# Editing a minibinder against a Rieske iron-sulfur subunit

The target is the ubiquinol-cytochrome c reductase iron-sulfur subunit from Morganellaceae.

Target sequence: MNENKTQVDQLTRRKSILRLTQIIGTAGIAIAAWPLIMTFGPDKRNLVSSGPMDINLENMQPGQVLKKIWRDKLVIVRYRTEDEIIAAQADNTAKLLDPEPDSQRVKVGHERWLVVFGNCPHAGCIPREVKHPDIGWVCPCHGSEFDNSGRVVKGPSTTNLMVPDYIFLNDGLTLRIGVKDA

Starting binder: PSELAYQTLVELQMALVNVAHEMGNMSVGYEEDTGYDYVIIDEDGEDYLLIFRVDDDGVWVLDMDGEWVLLWELDGEDVDYDALYDRVYDFLTN

A model of the two together, with the target as the first chain:
Amino acid sequence: MNENKTQVDQLTRRKSILRLTQIIGTAGIAIAAWPLIMTFGPDKRNLVSSGPMDINLENMQPGQVLKKIWRDKLVIVRYRTEDEIIAAQADNTAKLLDPEPDSQRVKVGHERWLVVFGNCPHAGCIPREVKHPDIGWVCPCHGSEFDNSGRVVKGPSTTNLMVPDYIFLNDGLTLRIGVKDA
Amino acid sequence: PSELAYQTLVELQMALVNVAHEMGNMSVGYEEDTGYDYVIIDEDGEDYLLIFRVDDDGVWVLDMDGEWVLLWELDGEDVDYDALYDRVYDFLTN
Repeated sequence: MNENKTQVDQLTRRKSILRLTQIIGTAGIAIAAWPLIMTFGPDKRNLVSSGPMDINLENMQPGQVLKKIWRDKLVIVRYRTEDEIIAAQADNTAKLLDPEPDSQRVKVGHERWLVVFGNCPHAGCIPREVKHPDIGWVCPCHGSEFDNSGRVVKGPSTTNLMVPDYIFLNDGLTLRIGVKDA
Repeated sequence: PSELAYQTLVELQMALVNVAHEMGNMSVGYEEDTGYDYVIIDEDGEDYLLIFRVDDDGVWVLDMDGEWVLLWELDGEDVDYDALYDRVYDFLTN
């Protein structure tokens, strides 16, 4: 093992824990204000940190998953294989907890692209993608399962993964998050 | 930041959120302007702050002396989420 891995293995949490009263001089005043901003600041919906975000899709392969941070949310883009699309469409007739046809979760002509927020609706944990014929994600916290359209098929979640507002640009080579269809 | 560093930041955020949820006494925040992740830990009625940064060398955590210490080294390979989760879990729970 190299020297850096040995140093990392020796790092303990106690050397890195700062009491909130001890932040000055190490992290700057913005860090010291963070807990106060969360308690007394404006509504987070009013804090626009960025506009729309463009995602380049050119180098993605079928079955790949791309993840991006947009504002305070994880955005997941999945290039669905044909089998995954077929499975998602087959689930349209299943007895779902939160029924929604696949055609309302993706764009016409772009069915290969599933775009969802990655926060599990139950507790906010981030689900893990799985390579399974019928299941696309599993939440590690309480075991919620979501199909290849991001729809809940096993609780405790009772709602689907949320679909952001987005459009395609450049003949489907670019995805712009944060913009509604015209 | 490089594509590997950015993907590591994403994997780190996933791990922090999921560990914090499992532990129940932690809150995770992200400051977009700095690119820092923040974890506030409530232990016995006292709040503690951990600050994480990701760059091309890896994942850094700010120690109590104000020094950045390498928690996870990037070696040019894609991050193994399960290994990163375990490292973060061990670090946050000691």

Every structure and binding effect described here is computed, not measured.

## The binder's helices and sheet

Problem 1. In the binder, Gly29 (strand 1) has no lasting contact, Asp63 (strand 4) grazes target Lys15, Ser16 and Leu18, and Tyr81 (helix 2) rests on target Arg128. Does G29F/D63V/Y81M make the binder–target association less stable?

Solution. Yes, the predicted association is less stable. No reliable pose emerges, so the contacts cannot say which edit is responsible.

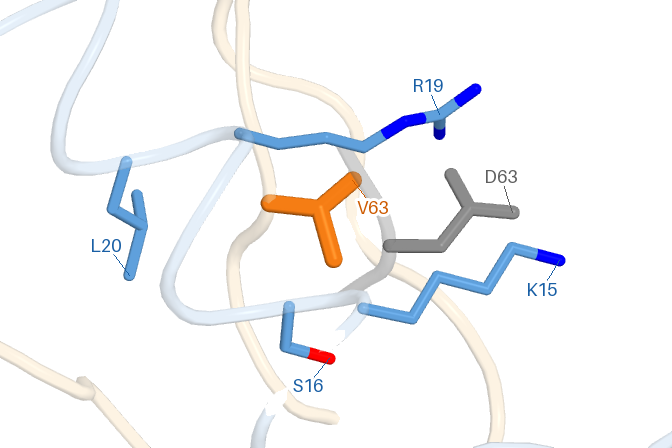
D63V near target Lys15, Ser16, Arg19 and Leu20, with the old side chain gray, the new one orange and target residues blue. Dashes in these pictures mark polar contacts in a single prediction; only those that persist from model to model count as bonds in the text.

Problem 2. On helix 1, Tyr6 lies against target Lys68 and hydrogen-bonds to the backbone of target Ile69, while Val10 touches target Lys67 and Ile69. Phe91 (helix 2) covers target Leu11, Thr12, Arg13 and Ser16. I'm curious whether Y6V/V10F/F91Y holds the target more firmly than the running best.

Solution. No, far less firmly in the prediction, with no dependable pose. Valine cannot supply tyrosine's hydrogen bond, and phenylalanine may crowd position 10.

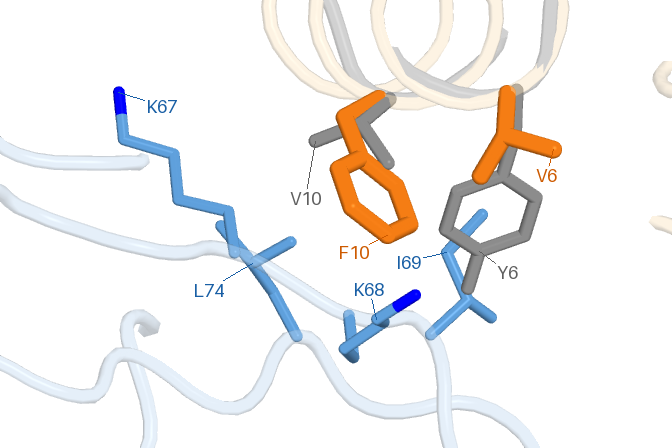
V10F and Y6V, laid onto the earlier pose beside target Lys67, Lys68, Ile69 and Leu74.

Problem 3. In the binder's loops, Glu32 hydrogen-bonds to target Ser50, while Met64 pairs backbones with target Lys15 and touches it and Leu18. Leu71 (strand 5) brushes target Val8 and Leu11. Tell me what E32D/M64E/L71F does to affinity.

Solution. It lowers predicted affinity and leaves the pose uncertain. The shorter aspartate might not reach target Ser50.

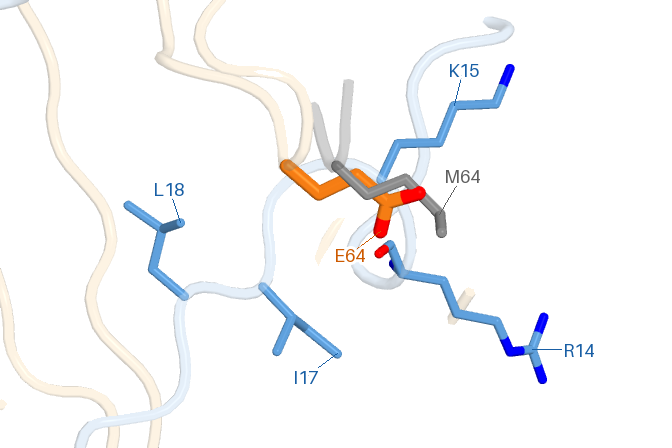
M64E beside target Arg14, Lys15, Ile17 and Leu18.

Problem 4. Glu43 (strand 2) forms a salt bridge with target Arg13, Tyr48 (strand 3) rests on target Ile17 and Arg19, and Leu71 skims target Val8 and Leu11. What does E43D/Y48A/L71F do to the strength of the complex?

Solution. Nothing notable is predicted, so the starting design stays. Asp43 and Phe71 make no lasting contact, and Ala48 grazes target Leu20 and Ile23. The pose is different, which may offset the lost contacts.

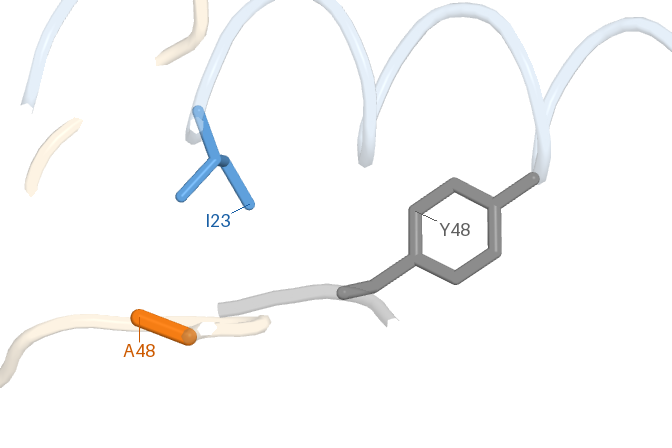
Y48A near target Ile23, with the old binder laid onto the new pose.

Problem 5. Met14 (helix 1) touches target Lys67, Leu74 and Ile126, Glu31 (strand 1) meets target Trp34, and Met64 lies against target Lys15 and Leu18. Does M14E/E31D/M64E make the association less stable?

Solution. No, the modelled association becomes more stable, and this candidate becomes the running best. In a shifted pose, Glu14 keeps methionine's packing and adds salt bridges to target Lys67 and Arg128. That arginine also trades binder Asp82 for Glu11. Asp31 meets target Pro35, and Glu64 retains only its backbone bond to target Lys15. Placing an acid between two basic residues plausibly helps, though no edit is isolated.

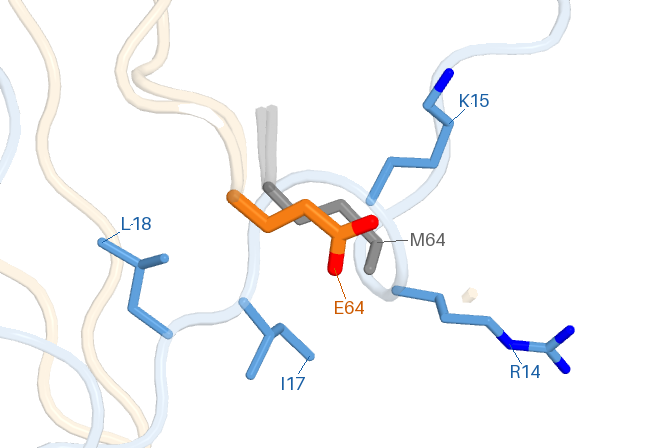
M64E with target Arg14, Lys15, Ile17 and Leu18.

## Strand 3 and the binder's periphery

Problem 6. Glu46 (strand 3) now only brushes target Arg19, and loop residues Asp75 and Val79 have no regular partner. I'd appreciate your view on whether E46A/D75K/V79L binds more firmly than the running best.

Solution. No, it is predicted to bind less firmly. Contacts at the edited sites are unchanged, and small rearrangements elsewhere offer no clear explanation. Losing negative charge might matter against this basic stretch of the target.

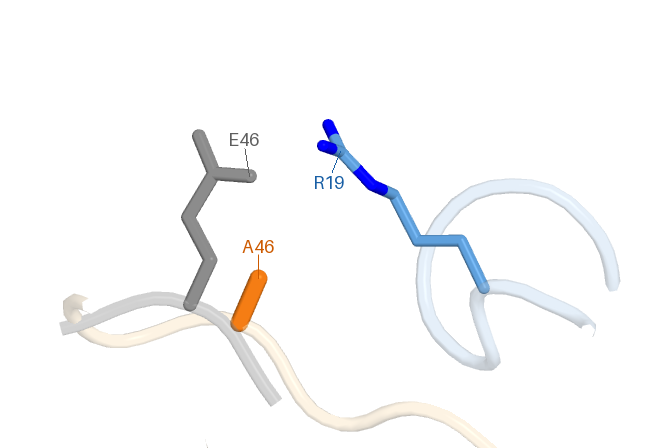
E46A beside target Arg19.

Problem 7. Leu71 grazes target Leu11, Asp75 has no lasting contact, and the binder's terminal Asn94 skims target Arg13. Tell me what L71Q/D75E/N94D does to affinity.

Solution. Computed affinity is about unchanged, and the edits are dropped. Gln71 and Glu75 engage nothing steadily. Asp94 touches target Asp9, where added packing and like-charge repulsion may cancel.

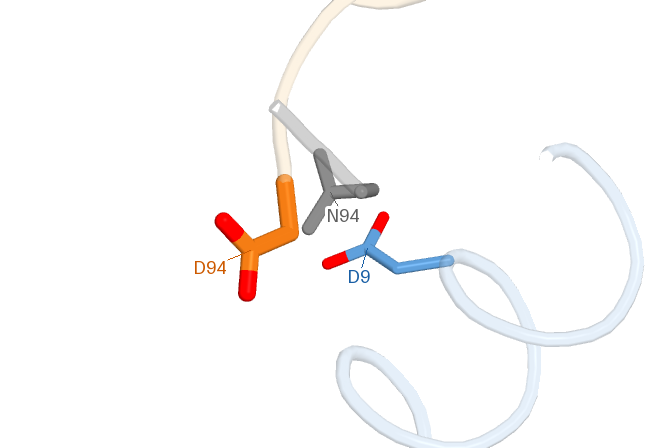
N94D beside target Asp9.

Problem 8. Tyr48 covers target Ile17, Leu18 and Arg19. Asp63 lightly meets target Lys15, Ser16, Leu18 and Ile29, and Asn94 brushes target Arg13. What does Y48N/D63K/N94Y do to the strength of the complex?

Solution. It greatly weakens the modelled complex, leaving no trustworthy pose. Asparagine lacks the ring's broad surface, and Lys63 might repel target Lys15.

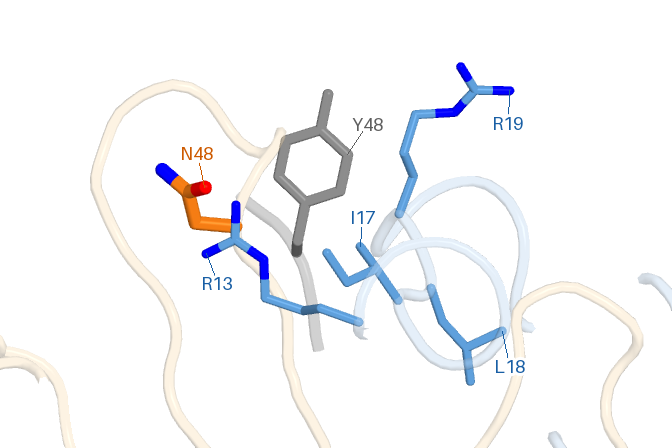
Y48N, laid onto the earlier pose beside target Arg13, Ile17, Leu18 and Arg19.

## Helix 1 and the neighbouring strands

Problem 9. Tyr6 hydrogen-bonds to the backbone of target Ile69, Asp31 touches target Pro35, and Leu70 (strand 5) skims target Val8 and Leu11. Does Y6F/D31E/L70V make the association less stable?

Solution. Yes, much less stable by prediction, with the pose unresolved. The starting design tolerates Glu31 and Leu70 makes little contact, so suspicion falls on tyrosine's missing hydroxyl.

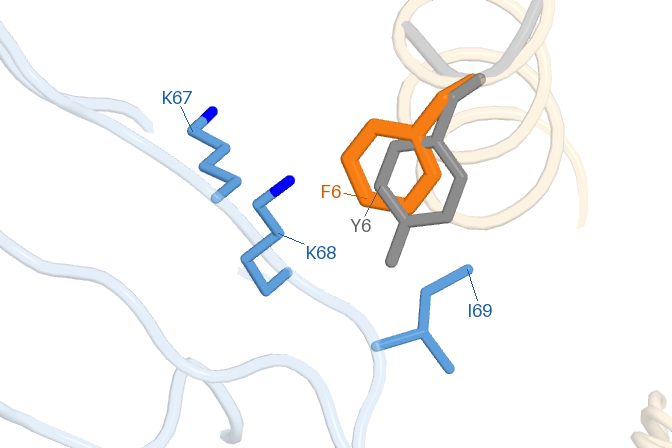
Y6F, laid onto the earlier pose beside target Lys67, Lys68 and Ile69.

Problem 10. On helix 1, Gln13 touches target Ile69 and Val17 touches target Ile126. Asp47 (strand 3) lies against target Leu20 and pairs with its backbone. I wonder whether Q13Y/V17N/D47L holds the target more firmly than the running best.

Solution. Yes, more firmly in the prediction, and all three edits carry forward. Tyr13 spans target Ile69 and Ile126 and hydrogen-bonds to both the side chain and backbone of target Asp72. Asn17 keeps valine's contact and bonds to the backbone of target Gly124. Leu47 preserves the backbone pairing and offers target Leu20 a nonpolar neighbour. Any of these could contribute.

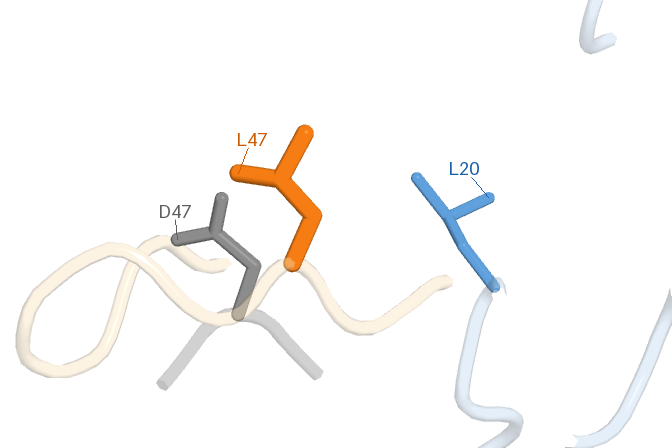
D47L beside target Leu20.

Problem 11. Val10 rests on target Lys67 and Ile69, Tyr13 engages target Ile69, Asp72 and Ile126, and Leu71 grazes target Val8 and Leu11. Tell me what V10A/Y13E/L71Y does to affinity.

Solution. Predicted affinity falls sharply, and no convincing pose remains. Alanine probably gives up packing, while Glu13 would put an acid near target Asp72.

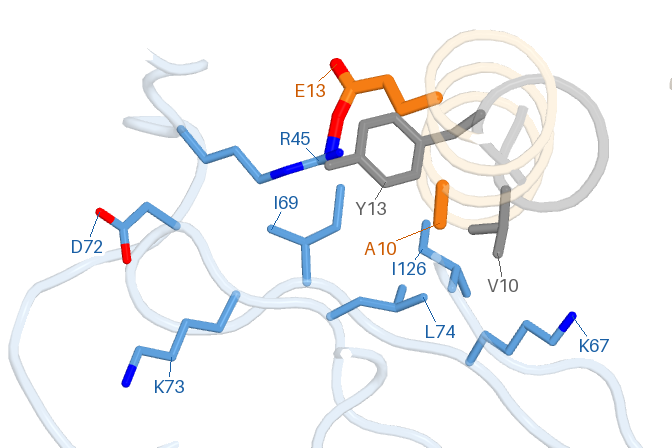
Y13E and V10A among target Lys67, Ile69, Asp72, Leu74 and Ile126.

Problem 12. On strand 4, Val61 sits against target Leu11 and Ser16, and Asp63 brushes target Lys15, Ser16 and Leu18. The backbone of Leu92 (helix 2) bonds to target Arg13. What does V61A/D63N/L92T do to the strength of the complex?

Solution. The computed complex is far weaker and has no reliable pose. Shrinking two nonpolar side chains may loosen the interface or the binder's own fold, and losing Asp63 could also matter.

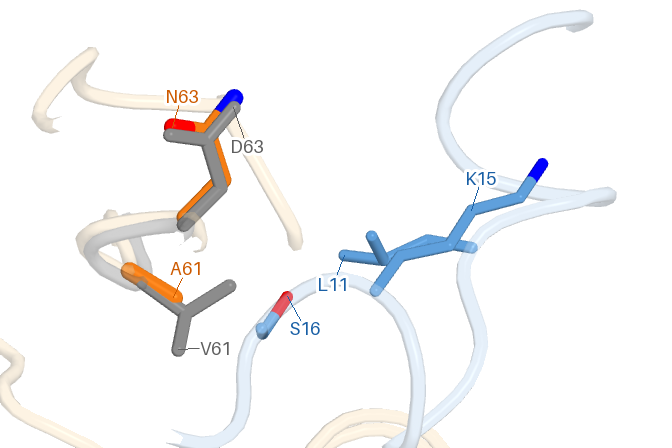
V61A and D63N, laid onto the earlier pose beside target Leu11, Lys15 and Ser16.

Problem 13. Asn18 (helix 1) touches target Ile126 and hydrogen-bonds to its backbone. Tyr48 covers target Ile17 and Arg19, and Glu73 (strand 5) skims target Lys5. Does N18L/Y48V/E73W make the association less stable?

Solution. Yes, the predicted association is far less stable. The pose shifts: Leu18 merely grazes target Cys141, Val48 keeps only target Ile17, and Trp73 finds no partner. Binder Asn17 also loses target Gly124 and Ile126. Leucine's side chain cannot hydrogen-bond, which may release this end of the helix.

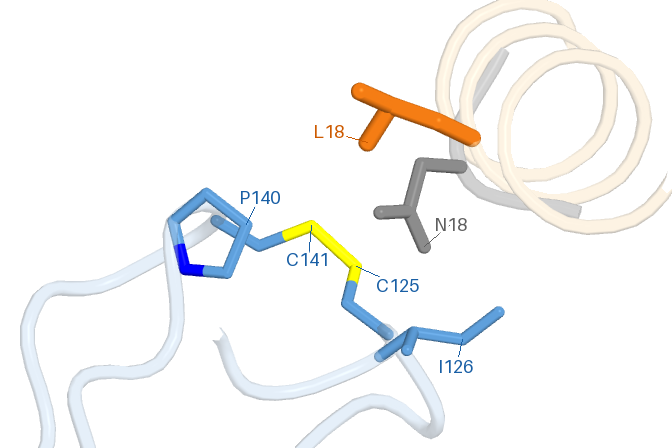
N18L near target Cys125, Ile126, Pro140 and Cys141.

Problem 14. Tyr13 bonds to target Asp72 and touches target Ile69 and Ile126, Tyr48 lies on target Ile17 and Arg19, and loop residue Asp65 brushes target Ile29. I'm curious whether Y13V/Y48I/D65V binds more firmly than the running best.

Solution. No, far less firmly as modelled, with the pose in doubt. Smaller branched side chains probably replace neither the rings' reach nor Tyr13's hydrogen bonds.

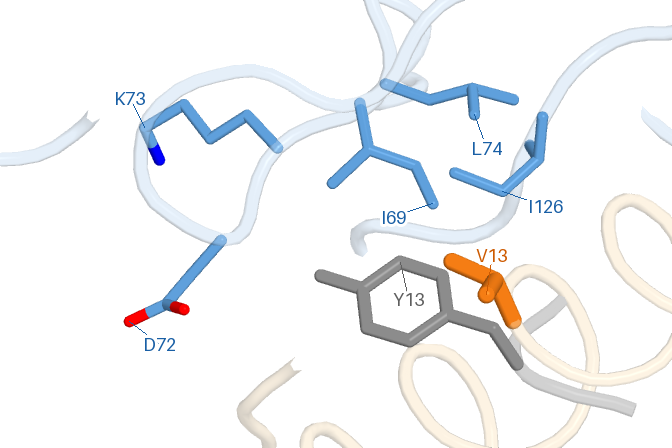
Y13V among target Ile69, Asp72, Lys73, Leu74 and Ile126.

## Around target Arg128 and the target's N-terminal segment

Problem 15. Glu11 (helix 1) forms a salt bridge with target Arg128, Glu32 skims target Ser50 and Ile69 through Arg71, and Leu50 (strand 3) rests on target Ser16 and Ile17. Tell me what E11F/E32D/L50F does to affinity.

Solution. It greatly lowers expected affinity, and no dependable pose is found. Phe50 may crowd the paired strands, although E32D also appears in the weaker candidate 3.

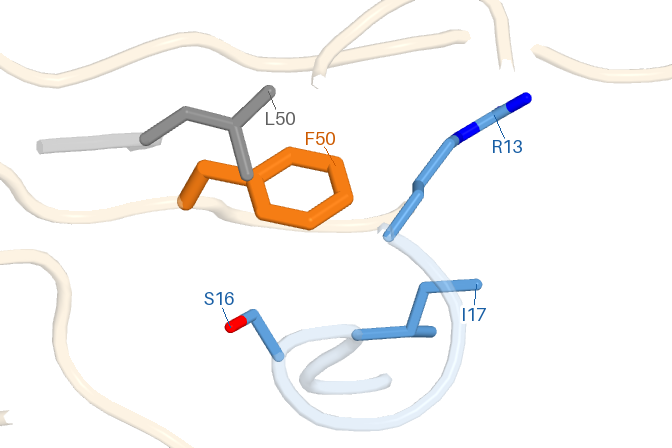
L50F beside target Arg13, Ser16 and Ile17.

Problem 16. Glu11 pairs its charge with target Arg128, Asp37 (strand 2) has no lasting contact, and Glu73 grazes target Lys5. What does E11M/D37L/E73K do to the strength of the complex?

Solution. It strengthens the predicted complex and becomes the running best. Met11 gives up the salt bridge, neither it nor Leu37 steadily touches the target, and the backbone of binder Lys73 bonds to target Asn4.

Elsewhere, binder His21, Glu32 and Leu49 gain target His142, Arg71 and Ile23 respectively, while Tyr13 loses target Ile126 and Asn17 loses target Gly124. The edited side chains' contacts do not explain the gain, which may be indirect.

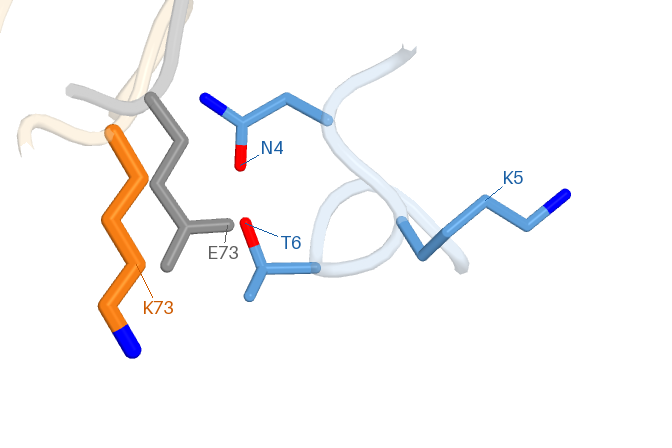
E73K beside target Asn4, Lys5 and Thr6.

Problem 17. Tyr13 holds target Ile69 and Asp72, Leu47 pairs with target Leu20, and binder Lys73 bonds to target Asn4. Does Y13Q/L47D/K73E, which restores three starting residues, make the association less stable?

Solution. Yes, much less stable in the model. Asp47 keeps target Leu20, but Glu73 loses its partner and Gln13 only brushes target Pro42. As the pose shifts, Tyr6 loses target Lys68 and Ile69, and Val10 loses target Lys67. Tyr13 may help hold helix 1 in place in this sequence, though the reversals are not tested separately.

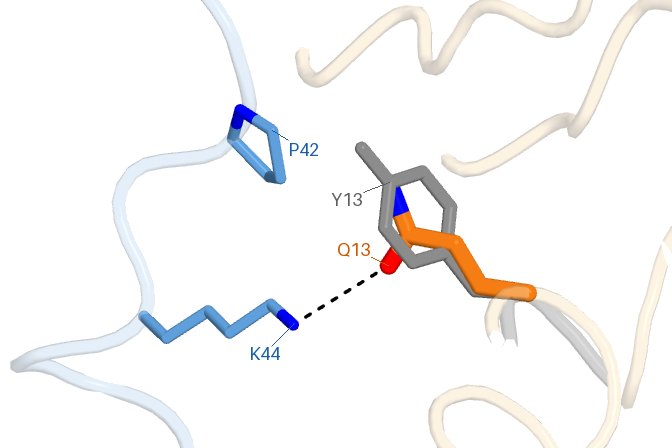
Y13Q near target Pro42 and Lys44, with the old binder laid onto the new pose.

## The whole interface

Candidate 16 is the overall best and is predicted to bind far better than the start. It carries E11M/Q13Y/M14E/V17N/E31D/D37L/D47L/M64E/E73K.

Its sequence: PSELAYQTLVMLYEALNNVAHEMGNMSVGYDEDTGYLYVIIDEDGELYLLIFRVDDDGVWVLDEDGEWVLLWKLDGEDVDYDALYDRVYDFLTN

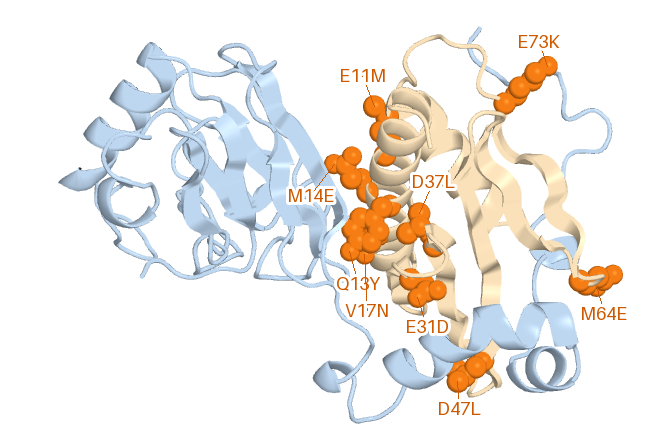
The final complex, with the target pale blue, the binder pale orange and side chains that differ from the start as orange spheres.

Because the edits come in groups, preferences at single positions are inferences. On helix 1, the predictions favor packing combined with polar bonds: tyrosines at 6 and 13 and a compact valine at 10 around target Ile69, glutamate at 14 between target Lys67 and Arg128, and asparagines at 17 and 18 against target Ile126. Binder His21, never edited, extends this face to target Cys125 and Cys141.

Along the target's N-terminal segment, they favor backbone pairing through binder positions 47, 49 and 64, supported by nonpolar or aromatic side chains at 47 through 50, 61 and 91. Binder Glu43 and Glu46 complement target Arg13 and Arg19, whereas the salt bridge from position 11 appears dispensable.

The predictions disfavor candidates that remove the hydrogen-bonding groups of binder Tyr6, Tyr13 or Asn18, resize Val10, enlarge Leu50, shorten Glu32 or replace Asp63. Tyr48 also looks worth keeping, since its only tolerated replacement comes with a different pose.